Designing a nanobody against a DUF45 domain-containing protein

The surface this nanobody covers is made of helices and an adjoining loop on a DUF45 domain-containing protein from Chloroflexota. The helices present a mixture of charged, polar and aliphatic side chains, while the loop offers a proline, aromatic rings and exposed backbone. Every structure and outcome described here reflects how a computational model sees the interface, and none comes from a laboratory measurement.

Target sequence: MNTIHYSLETNPSDPRVLTLLIHEVKHLQQGLLTALSVYGELEAWQLQFRLYHQKTDEKMHPAVETLLSLPFGWDREVLIQARKLMQEYAGRGYRADLLPLYPLGKEIRFRLLGITPT

Starting nanobody: QVQLQESGGGLVQPGGSLRLSCTASESILRINFMGWYRQISGKERELVARIQLFGSRIDYSDSVKGRFTITRDNTKNTVYLQMNSLKRGDTAVYYCNAEYNRPGGTEDIWGQGTQVTVSS

The predicted pose of the binder on its target:
């Protein structure tokens, strides 16, 4: 749990608690480098909010709806857009701007060699 | 691997109605949009309707607006296309489509196709 840590207060049947737990479990499955990237955050956010919508059928913030429409993958312009949407929803205290777009090893390969992950 | 199971279709008279269904075989959590494209004989496959599974966006082609309605039931992994006021020009093979997110890019998943024939 290396990107965002939330206190799990008590009730696992609360959809907010459950989907936050799922978000954090996704980061554990990704591993440290992926979890510390916009790419990894996009996967975790999409899973969290799609599951929340599935459980509650609540209307979501427009930035989240747009984030959920994005293709998940290695498209750098999509990841830049995702970062902007995350900050739009979560506020300026959410420091996605400090994360590399790709997991660090892949980001270094891109910046030095021009190699886009596949 | 996600597969799409289609049902509905058939032969109907002009002015009639049909309802198509499409069910995803596995979790829909990686699907952006589901819907239908159609292929009219001698023409390219074209969008008919698609619906965002986790949001509020719905897209219709101009040729079907007001006559066709797409809806979703995420608890059943299913989308429905209600086709009313059918015209002879709606005769086509209708293909269910899912816009599926994979690492490395978005992928279109297609059903086998369902024949809709509007004839007197």
């Amino acid at each position: 749990m290396n990107t965002i840590h939330y206190s799990l207060e008590t009730n696992p049947s609360d959809p907010r608690v459950l989907t936050l737990l799922i978000h954090e479990v996704k980061h554990l499955q990704q591993g440290l480098l992926t979890a510390l990237s916009v790419y990894g955050e996009l996967e975790a956010w999409q899973l969290q909010f799609r599951l929340y919508h599935q459980k509650t059928d609540e209307k979501m913030h427009p930035a989240v709806e747009t984030l959920l429409s994005l293709p998940f993958g290695w498209d750098r312009e999509v990841l830049i857009q995702a970062r902007k949407l995350m900050q739009e929803y979560a506020g300026r205290g959410y420091r996605a701007d400090l994360l590399p777009l790709y997991p660090l090893g892949k980001e270094i390969r891109f910046r030095l060699l021009g190699i886009t992950p596949t | 691997q996600v597969q799409l199971q289609e049902s509905g279709g058939g032969l109907v008279q002009p002015g009639g109605s049909l309802r198509l269904s499409c069910t995803a075989s596995e979790s829909i959590l990686r699907i952006n949009f589901m819907g239908w494209y159609r292929q009219i004989s001698g023409k390219e496959r074209e969008l008919v309707a698609r619906i965002q599974l986790f949001g509020s966006r719905i897209d219709y082609s101009d040729s079907v607006k007001g006559r066709f309605t797409i809806t979703r039931d995420n608890t059943k992994n299913t989308v429905y296309l209600q086709m009313n006021s059918l015209k002879r020009g709606d005769t086509a093979v209708y293909y269910c489509n899912a816009e599926y997110n994979r690492p490395g890019g978005t992928e279109d998943i297609w059903g086998q196709g369902t024949q809709v024939t509007v004839s007197s």

Residues are numbered sequentially along each chain, without an antibody numbering scheme. At the outset, the binder's CDR1 loop lies against target R50 and L51, CDR2 against R50, H53 and E65, and CDR3 against L70, P71 and F72. Each step is made on, and compared with, the parent sequence, meaning the best design so far.

1. What does R30L do in the binder's CDR1? It is predicted to be tolerated, with no clear gain, so the parent sequence stays as it is. Binder R30 forms a salt bridge with target E43 but also sits near the like charge of target K26. Leucine gives up both and only grazes target R50, while binder T106 gains packing on target F72. Losing an attraction and a repulsion together may roughly cancel out.

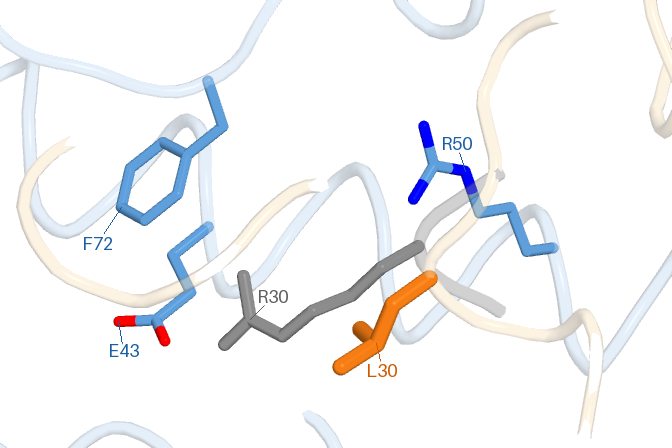
R30L with target E43, R50 and F72; in the close-ups the old side chain is gray, the new one orange and the target's residues blue. In every panel, a dashed line is a polar contact in that particular model; the text goes by what most predictions agree on, which may be fewer bonds.

2. How does P103Y fare in CDR3? The variant is predicted to bind worse and is set aside. The proline lightly touches target Y39 and F72, and with tyrosine the nanobody has no reliable placement. Nearby aromatic residues do not guarantee useful stacking, and the large ring may be hard to accommodate here.

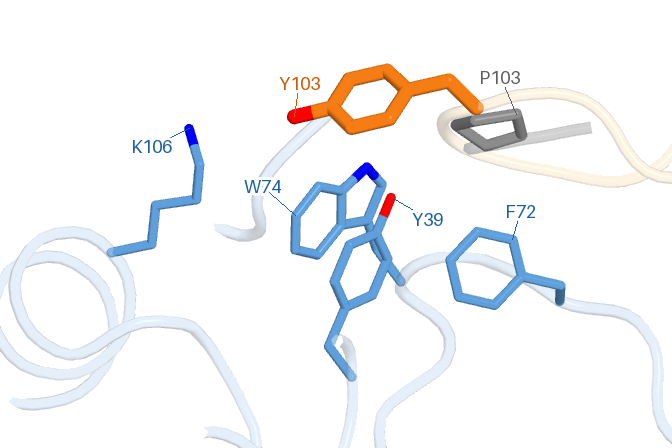
P103Y with target Y39, F72, W74 and K106.

3. What follows from G55I in CDR2? This substitution is predicted to be very damaging and is dropped. The glycine just brushes target H53, M60 and E65, and the variant's binding position is uncertain. A branched side chain may lack room, or the loop may need a backbone shape that glycine adopts more easily.

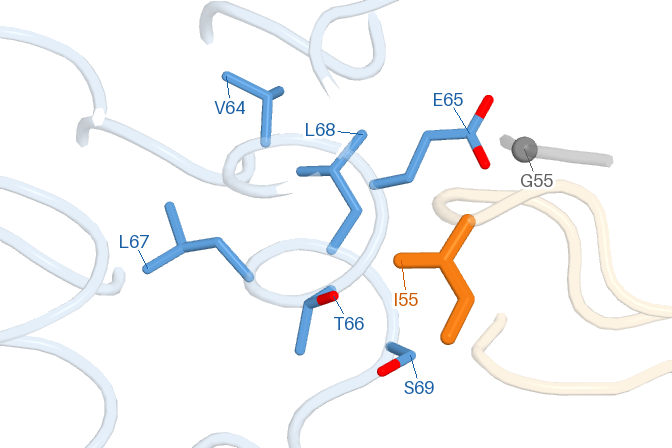
G55I overlaid on the parent's pose, with target residues V64 through S69.

4. What happens when G55D/T106Y alters CDR2 and CDR3 together? The pair is expected to hurt badly and is not kept. In the parent sequence, G55 lies at the edge of contact with target E65, and T106 rests on target P71. No convincing complex emerges for the variant. An aspartate near E65 could be repelled, but the bulky tyrosine could also be responsible.

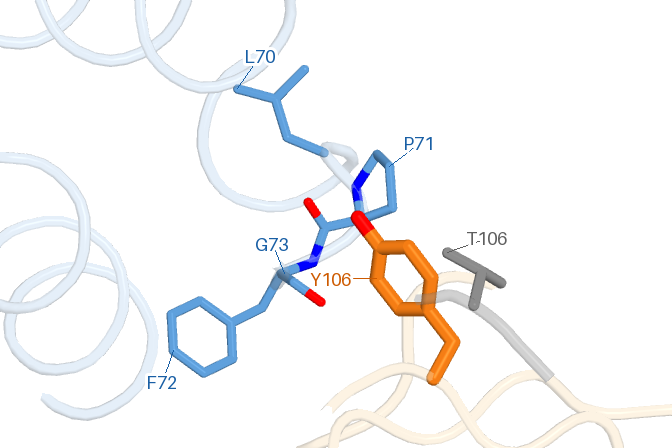
T106Y overlaid on the parent's pose, with target L70, P71, F72 and G73.

5. What is the effect of E99A in CDR3? It is predicted to improve binding and becomes part of the parent sequence. The glutamate only skims target S69, and alanine makes no consistent contact, so the contacts do not explain the gain. One possibility is that it removes a charge that sits near the interface without a partner on the target.

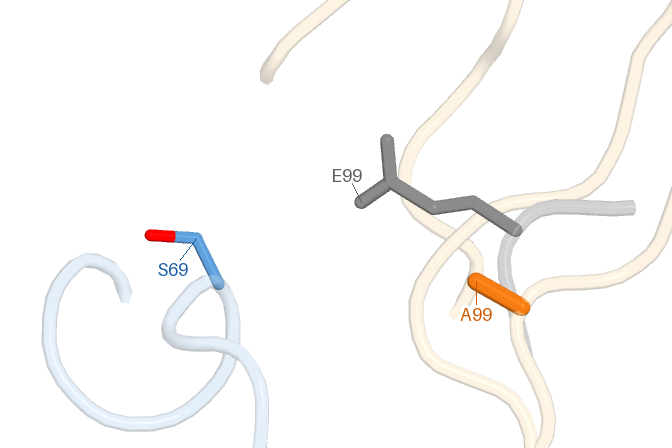
E99A with target S69.

6. How does the binder respond to F33G/F54L, in CDR1 and CDR2? Much worse binding is predicted, and both phenylalanines stay. Binder F33 lies against target S69, and binder F54 against target R50 and H53. Without them the nanobody cannot be placed with confidence. Glycine removes a side chain and leucine replaces a flat ring with a smaller branched group, so lost packing at either site is a plausible cause.

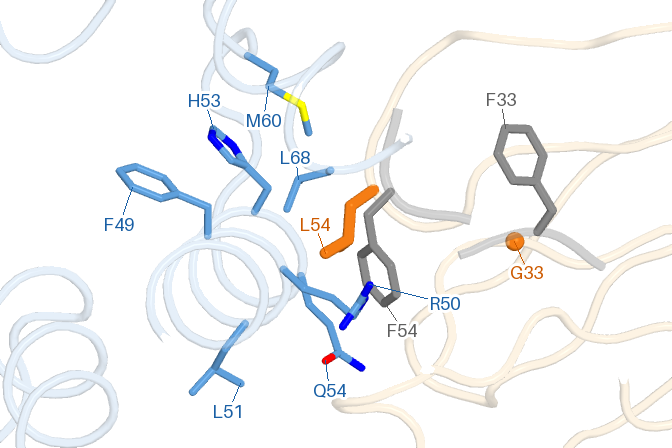
F33G/F54L with target residues including R50, H53, Q54 and L68.

7. What comes of I31W/T106V, in CDR1 and CDR3? The combination is predicted to be very harmful and is discarded. Binder I31 scarcely reaches target R50, whereas T106 now hydrogen bonds to the backbone of target F72 through both its backbone and its side chain. The variant has no dependable pose. Valine resembles threonine in shape but lacks its hydroxyl, which may matter, although the tryptophan's bulk cannot be ruled out.

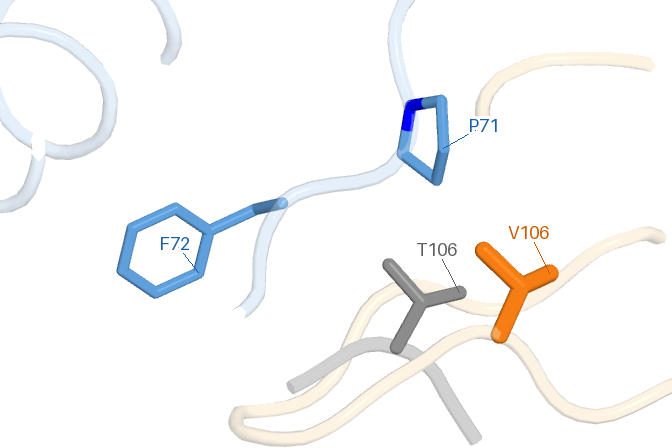
T106V with target P71 and F72.

8. What does Q52R do in CDR2? It is predicted to impair binding severely, so glutamine is retained. Binder Q52 hydrogen bonds to the backbone of target E65 and fits against target S69, and with arginine the arrangement of the complex is unclear. A positive charge near a glutamate can look attractive, but the existing bond is to the backbone, and the longer arginine probably cannot reproduce that fit.

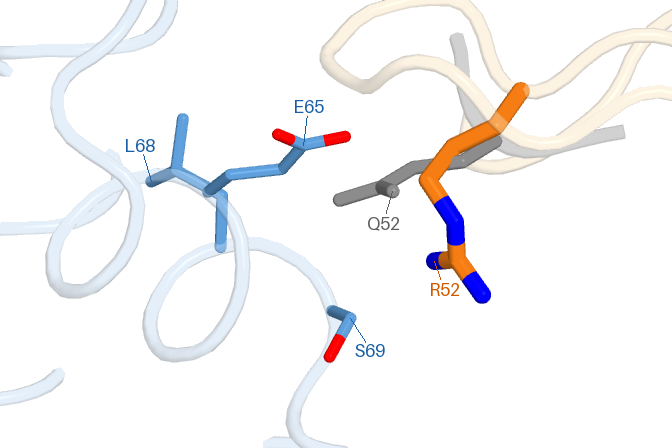
Q52R with target E65, L68 and S69.

9. Where does F54W/N101L, in CDR2 and CDR3, leave the design? It is predicted to bind far worse, and the parent sequence stands. Binder F54 rests on target R50 and H53, while N101 hydrogen bonds to target Q46 and lies against target F72. The variant yields no trustworthy contacts. Leucine cannot make asparagine's side-chain hydrogen bond, and tryptophan may be too large, but this step cannot separate those effects.

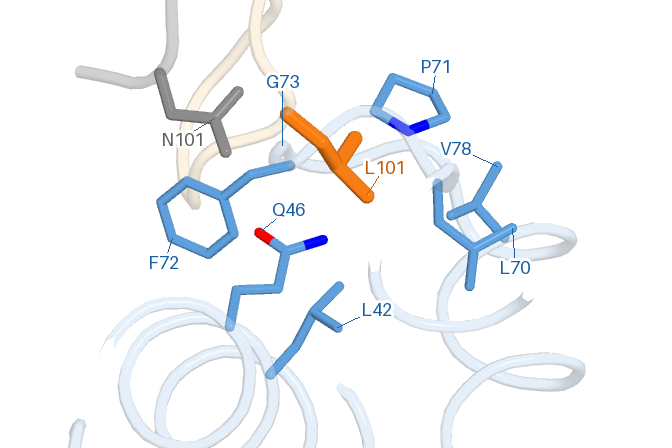
N101L overlaid on the parent's pose, with target residues including Q46, L70, P71 and F72.

10. What results from R30G/G104L, in CDR1 and CDR3? These substitutions are expected to hurt greatly and are left behind. Binder R30 pairs with target E43, and the backbone of binder G104 hydrogen bonds to target Y39 and W74. The variant finds no settled position. Since step 1 gives up the salt bridge at no clear cost, distortion at G104 is a reasonable suspicion, though glycine at position 30 could also loosen CDR1.

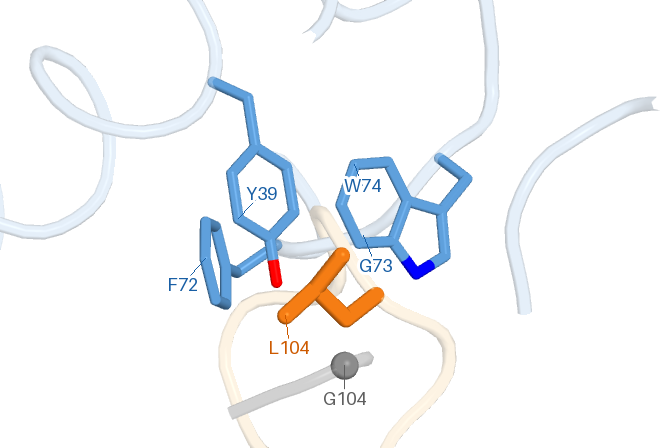
G104L overlaid on the parent's pose, with target Y39, F72, G73 and W74.

11. How does I28Q/L29K play out in CDR1? It is predicted to be highly damaging and is not adopted. Binder I28 only brushes target Q54, but L29 nestles against target R50 and L51 and hydrogen bonds to R50 through its backbone. The variant's placement is doubtful. Lysine would bring a positive charge beside R50, and both substitutions reduce the loop's hydrophobic character, so either may contribute.

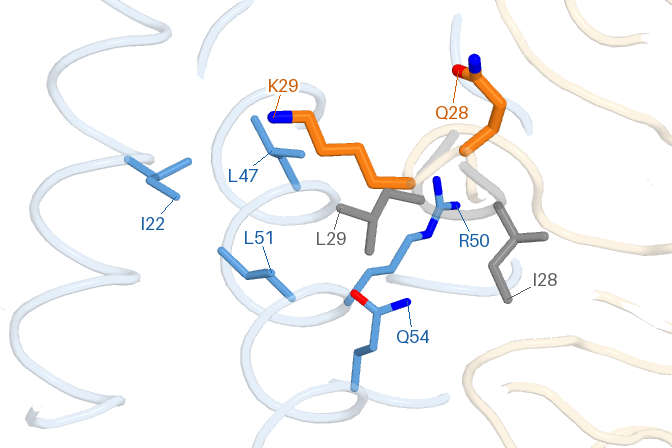
I28Q/L29K overlaid on the parent's pose, with target residues including L47, R50, L51 and Q54.

12. What about S56D/G104M, in CDR2 and CDR3? The pair is predicted to impair binding sharply, and neither substitution is kept. Binder S56 hydrogen bonds to target E65, and the G104 backbone to target Y39 and W74, while the variant gives no reliable interface. Aspartate would face E65 with a like charge, and methionine may crowd a turn suited to glycine. Either could account for the loss.

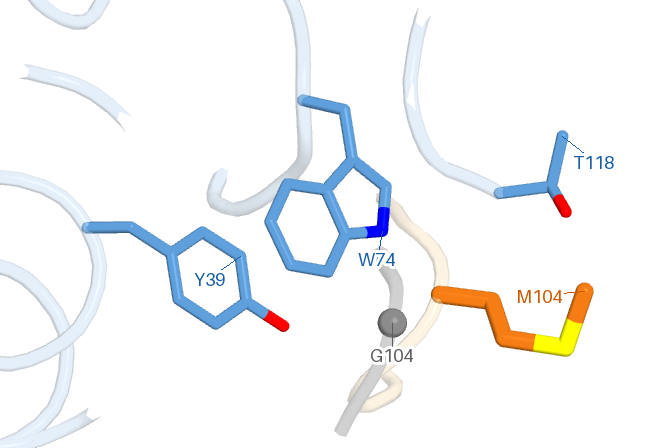
G104M with target Y39, W74 and T118.

13. How does P103E fare in CDR3? It is predicted to be harmless but brings no clear benefit, so proline remains. Glutamate keeps the faint contact with target Y39 and F72 and loses that with target E43. Taken with step 2, this suggests that proline itself is dispensable and that tyrosine's difficulty lies in its bulky ring.

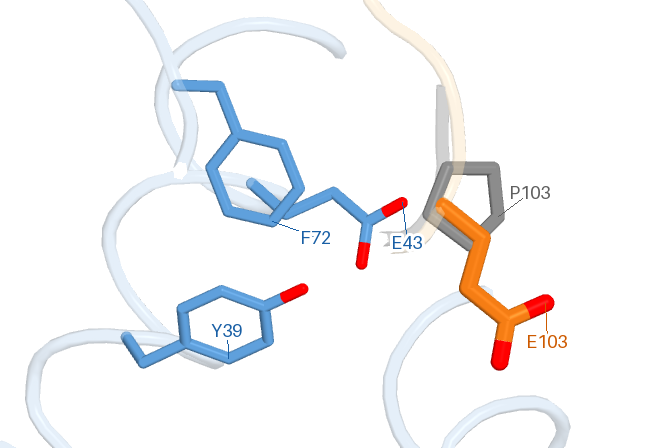
P103E with target Y39, E43 and F72.

14. What does N101R/T106I do within CDR3? The variant is predicted to bind much worse and is rejected. In the parent sequence, N101 hydrogen bonds to target Q46 and T106 to the backbone of target F72. After the change, no well-defined complex appears. Isoleucine lacks the threonine hydroxyl, and arginine is far longer than asparagine, so both could disturb closely spaced polar contacts.

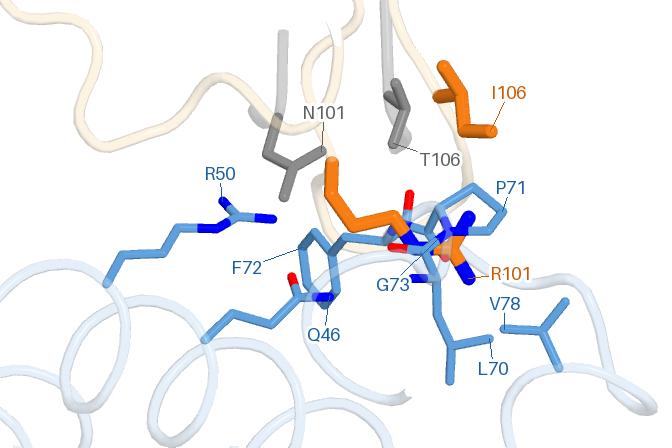
N101R/T106I overlaid on the parent's pose, with target residues including Q46, R50, P71 and F72.

15. What follows from Y100A in CDR3? This substitution is predicted to be advantageous and joins E99A in the parent sequence. Neither tyrosine nor alanine touches the target consistently. Elsewhere, binder T106 gains packing on target P71 and F72, and binder R30 no longer sits close to target K26. The benefit seems indirect, perhaps because a smaller residue lets CDR3 settle differently.

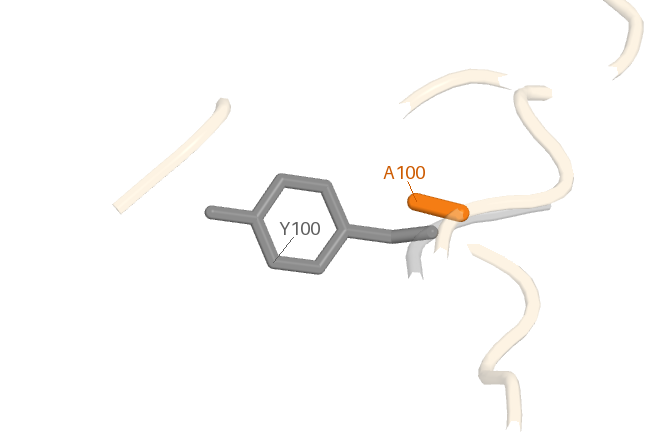
Y100A, with no target residue near enough to be drawn.

16. What is the effect of N32K/R102Y, in CDR1 and CDR3? It is predicted to be very harmful, and the parent sequence is unchanged. Binder N32 hydrogen bonds to target R50 and the backbone of target L70, whereas R102 merely grazes target F72. The variant cannot be positioned reliably. Lysine near R50 could bring both repulsion and crowding, though the tyrosine's share is unknown.

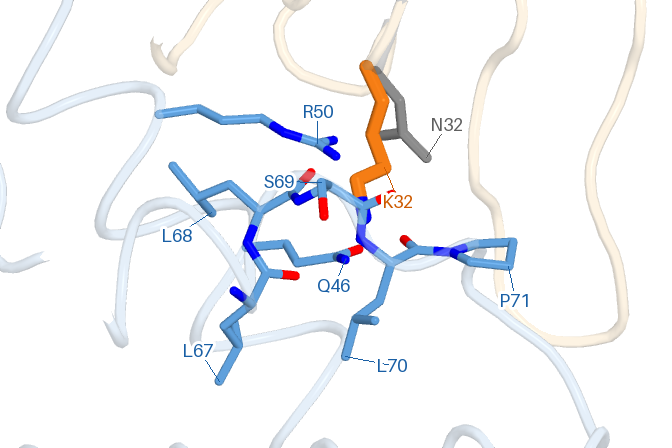
N32K overlaid on the parent's pose, with target residues including Q46, R50, S69 and L70.

17. What comes of R30L/R102G, in CDR1 and CDR3? The pair is predicted to be helpful, and both substitutions are carried forward. By now binder R30 only skims target R50, whereas L30 makes a backbone hydrogen bond to it. Position 102 stays in faint contact with target F72. Binder N32 trades its bond to R50 for packing on target S69 and a bond to that residue's backbone. Binder F54 gains packing on target Q54, while T106 loses its packing on F72. R30L alone is neutral in step 1, but on a different parent sequence, so the gain cannot be assigned to either substitution.

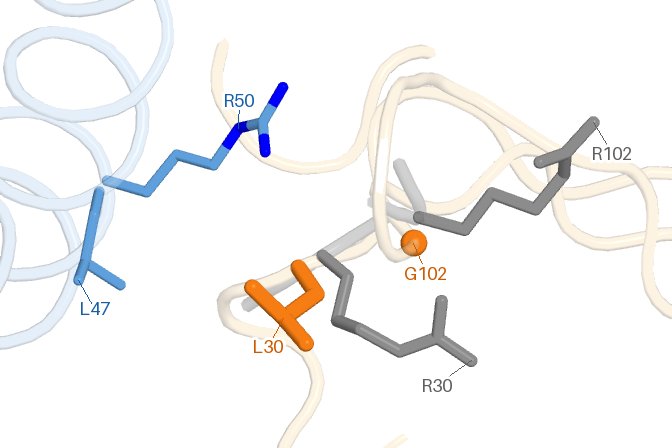
R30L/R102G with target L47 and R50.

18. How does the binder respond to F54Q in CDR2? The substitution is expected to hurt severely, and phenylalanine stays. Glutamine still lies against target R50 and H53 but no longer against target Q54. Binder L29 loses its backbone hydrogen bond to R50, and binder N32 bonds to the backbone of target L68 in place of L70. The aromatic face, well suited to arginine and histidine neighbors, probably helps seat CDR1 as well as CDR2.

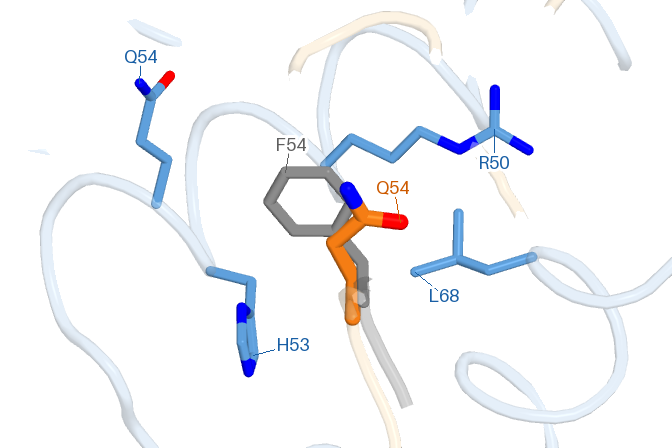
F54Q with target R50, H53, Q54 and L68.

19. What results from I31Q/R57Q, in CDR1 and CDR2? Far worse binding is predicted, so the pair is dropped. Binder I31 hardly touches target R50, while R57 hydrogen bonds to target T66 and leans on target S69. The variant's pose is uncertain. Glutamine may be too short to replace the arginine, or I31 may support the shape of CDR1.

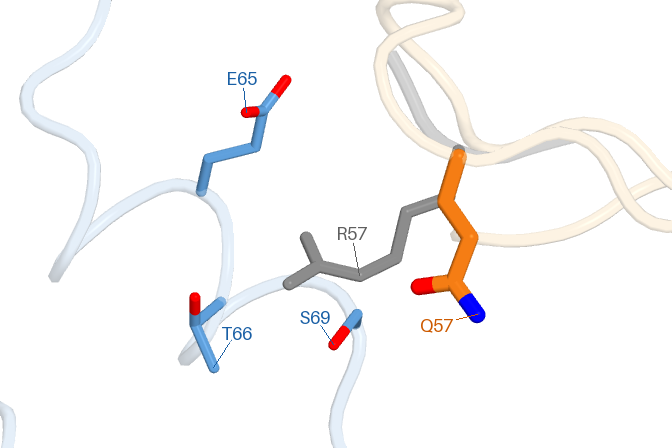
R57Q overlaid on the parent's pose, with target E65, T66 and S69.

The best design overall is the one from step 17, carrying R30L/E99A/Y100A/R102G. It is predicted to bind far better than the starting nanobody, and its interface is modelled with confidence.

Final sequence: QVQLQESGGGLVQPGGSLRLSCTASESILLINFMGWYRQISGKERELVARIQLFGSRIDYSDSVKGRFTITRDNTKNTVYLQMNSLKRGDTAVYYCNAAANGPGGTEDIWGQGTQVTVSS

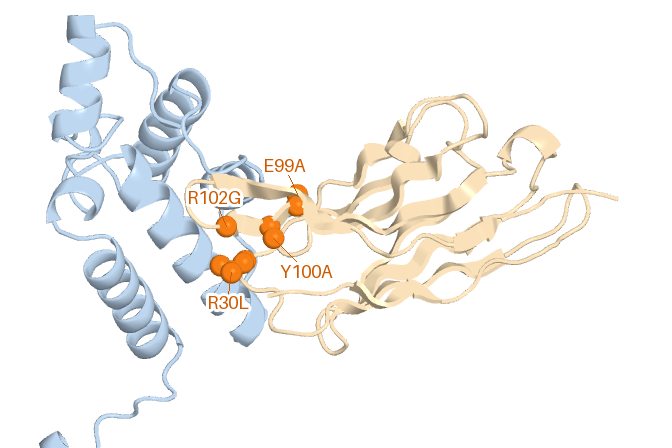
The whole final complex, with the target pale blue, the binder pale orange and the side chains that differ from the start as orange spheres.

What does this target want from a binder? On the helix bearing target R50, the predictions favor hydrophobic packing from binder L29 and F54, with CDR1 backbone hydrogen bonds to R50. Along target E65 to L70, they favor hydrogen-bonding side chains of suitable length at binder N32, Q52, S56 and R57, with the ring of F33 against target S69. In CDR3, they favor the short polar N101 facing target Q46, G104 presenting its backbone to target Y39 and W74, and the hydroxyl of T106 at the backbone of target F72.

Single substitutions give the clearest support for keeping binder Q52, F54 and G55, while the case for the other positions rests on contacts and paired changes. The predicted gains come from designs that trim side chains with little direct contact, notably to alanine at binder positions 99 and 100. The predictions disfavor bulk in place of binder G55, tyrosine at 103, arginine at 52 and glutamine at 54. More tentatively, they argue against filling in G104, losing the T106 hydroxyl, or placing a positive charge beside target R50 or a negative one beside target E65.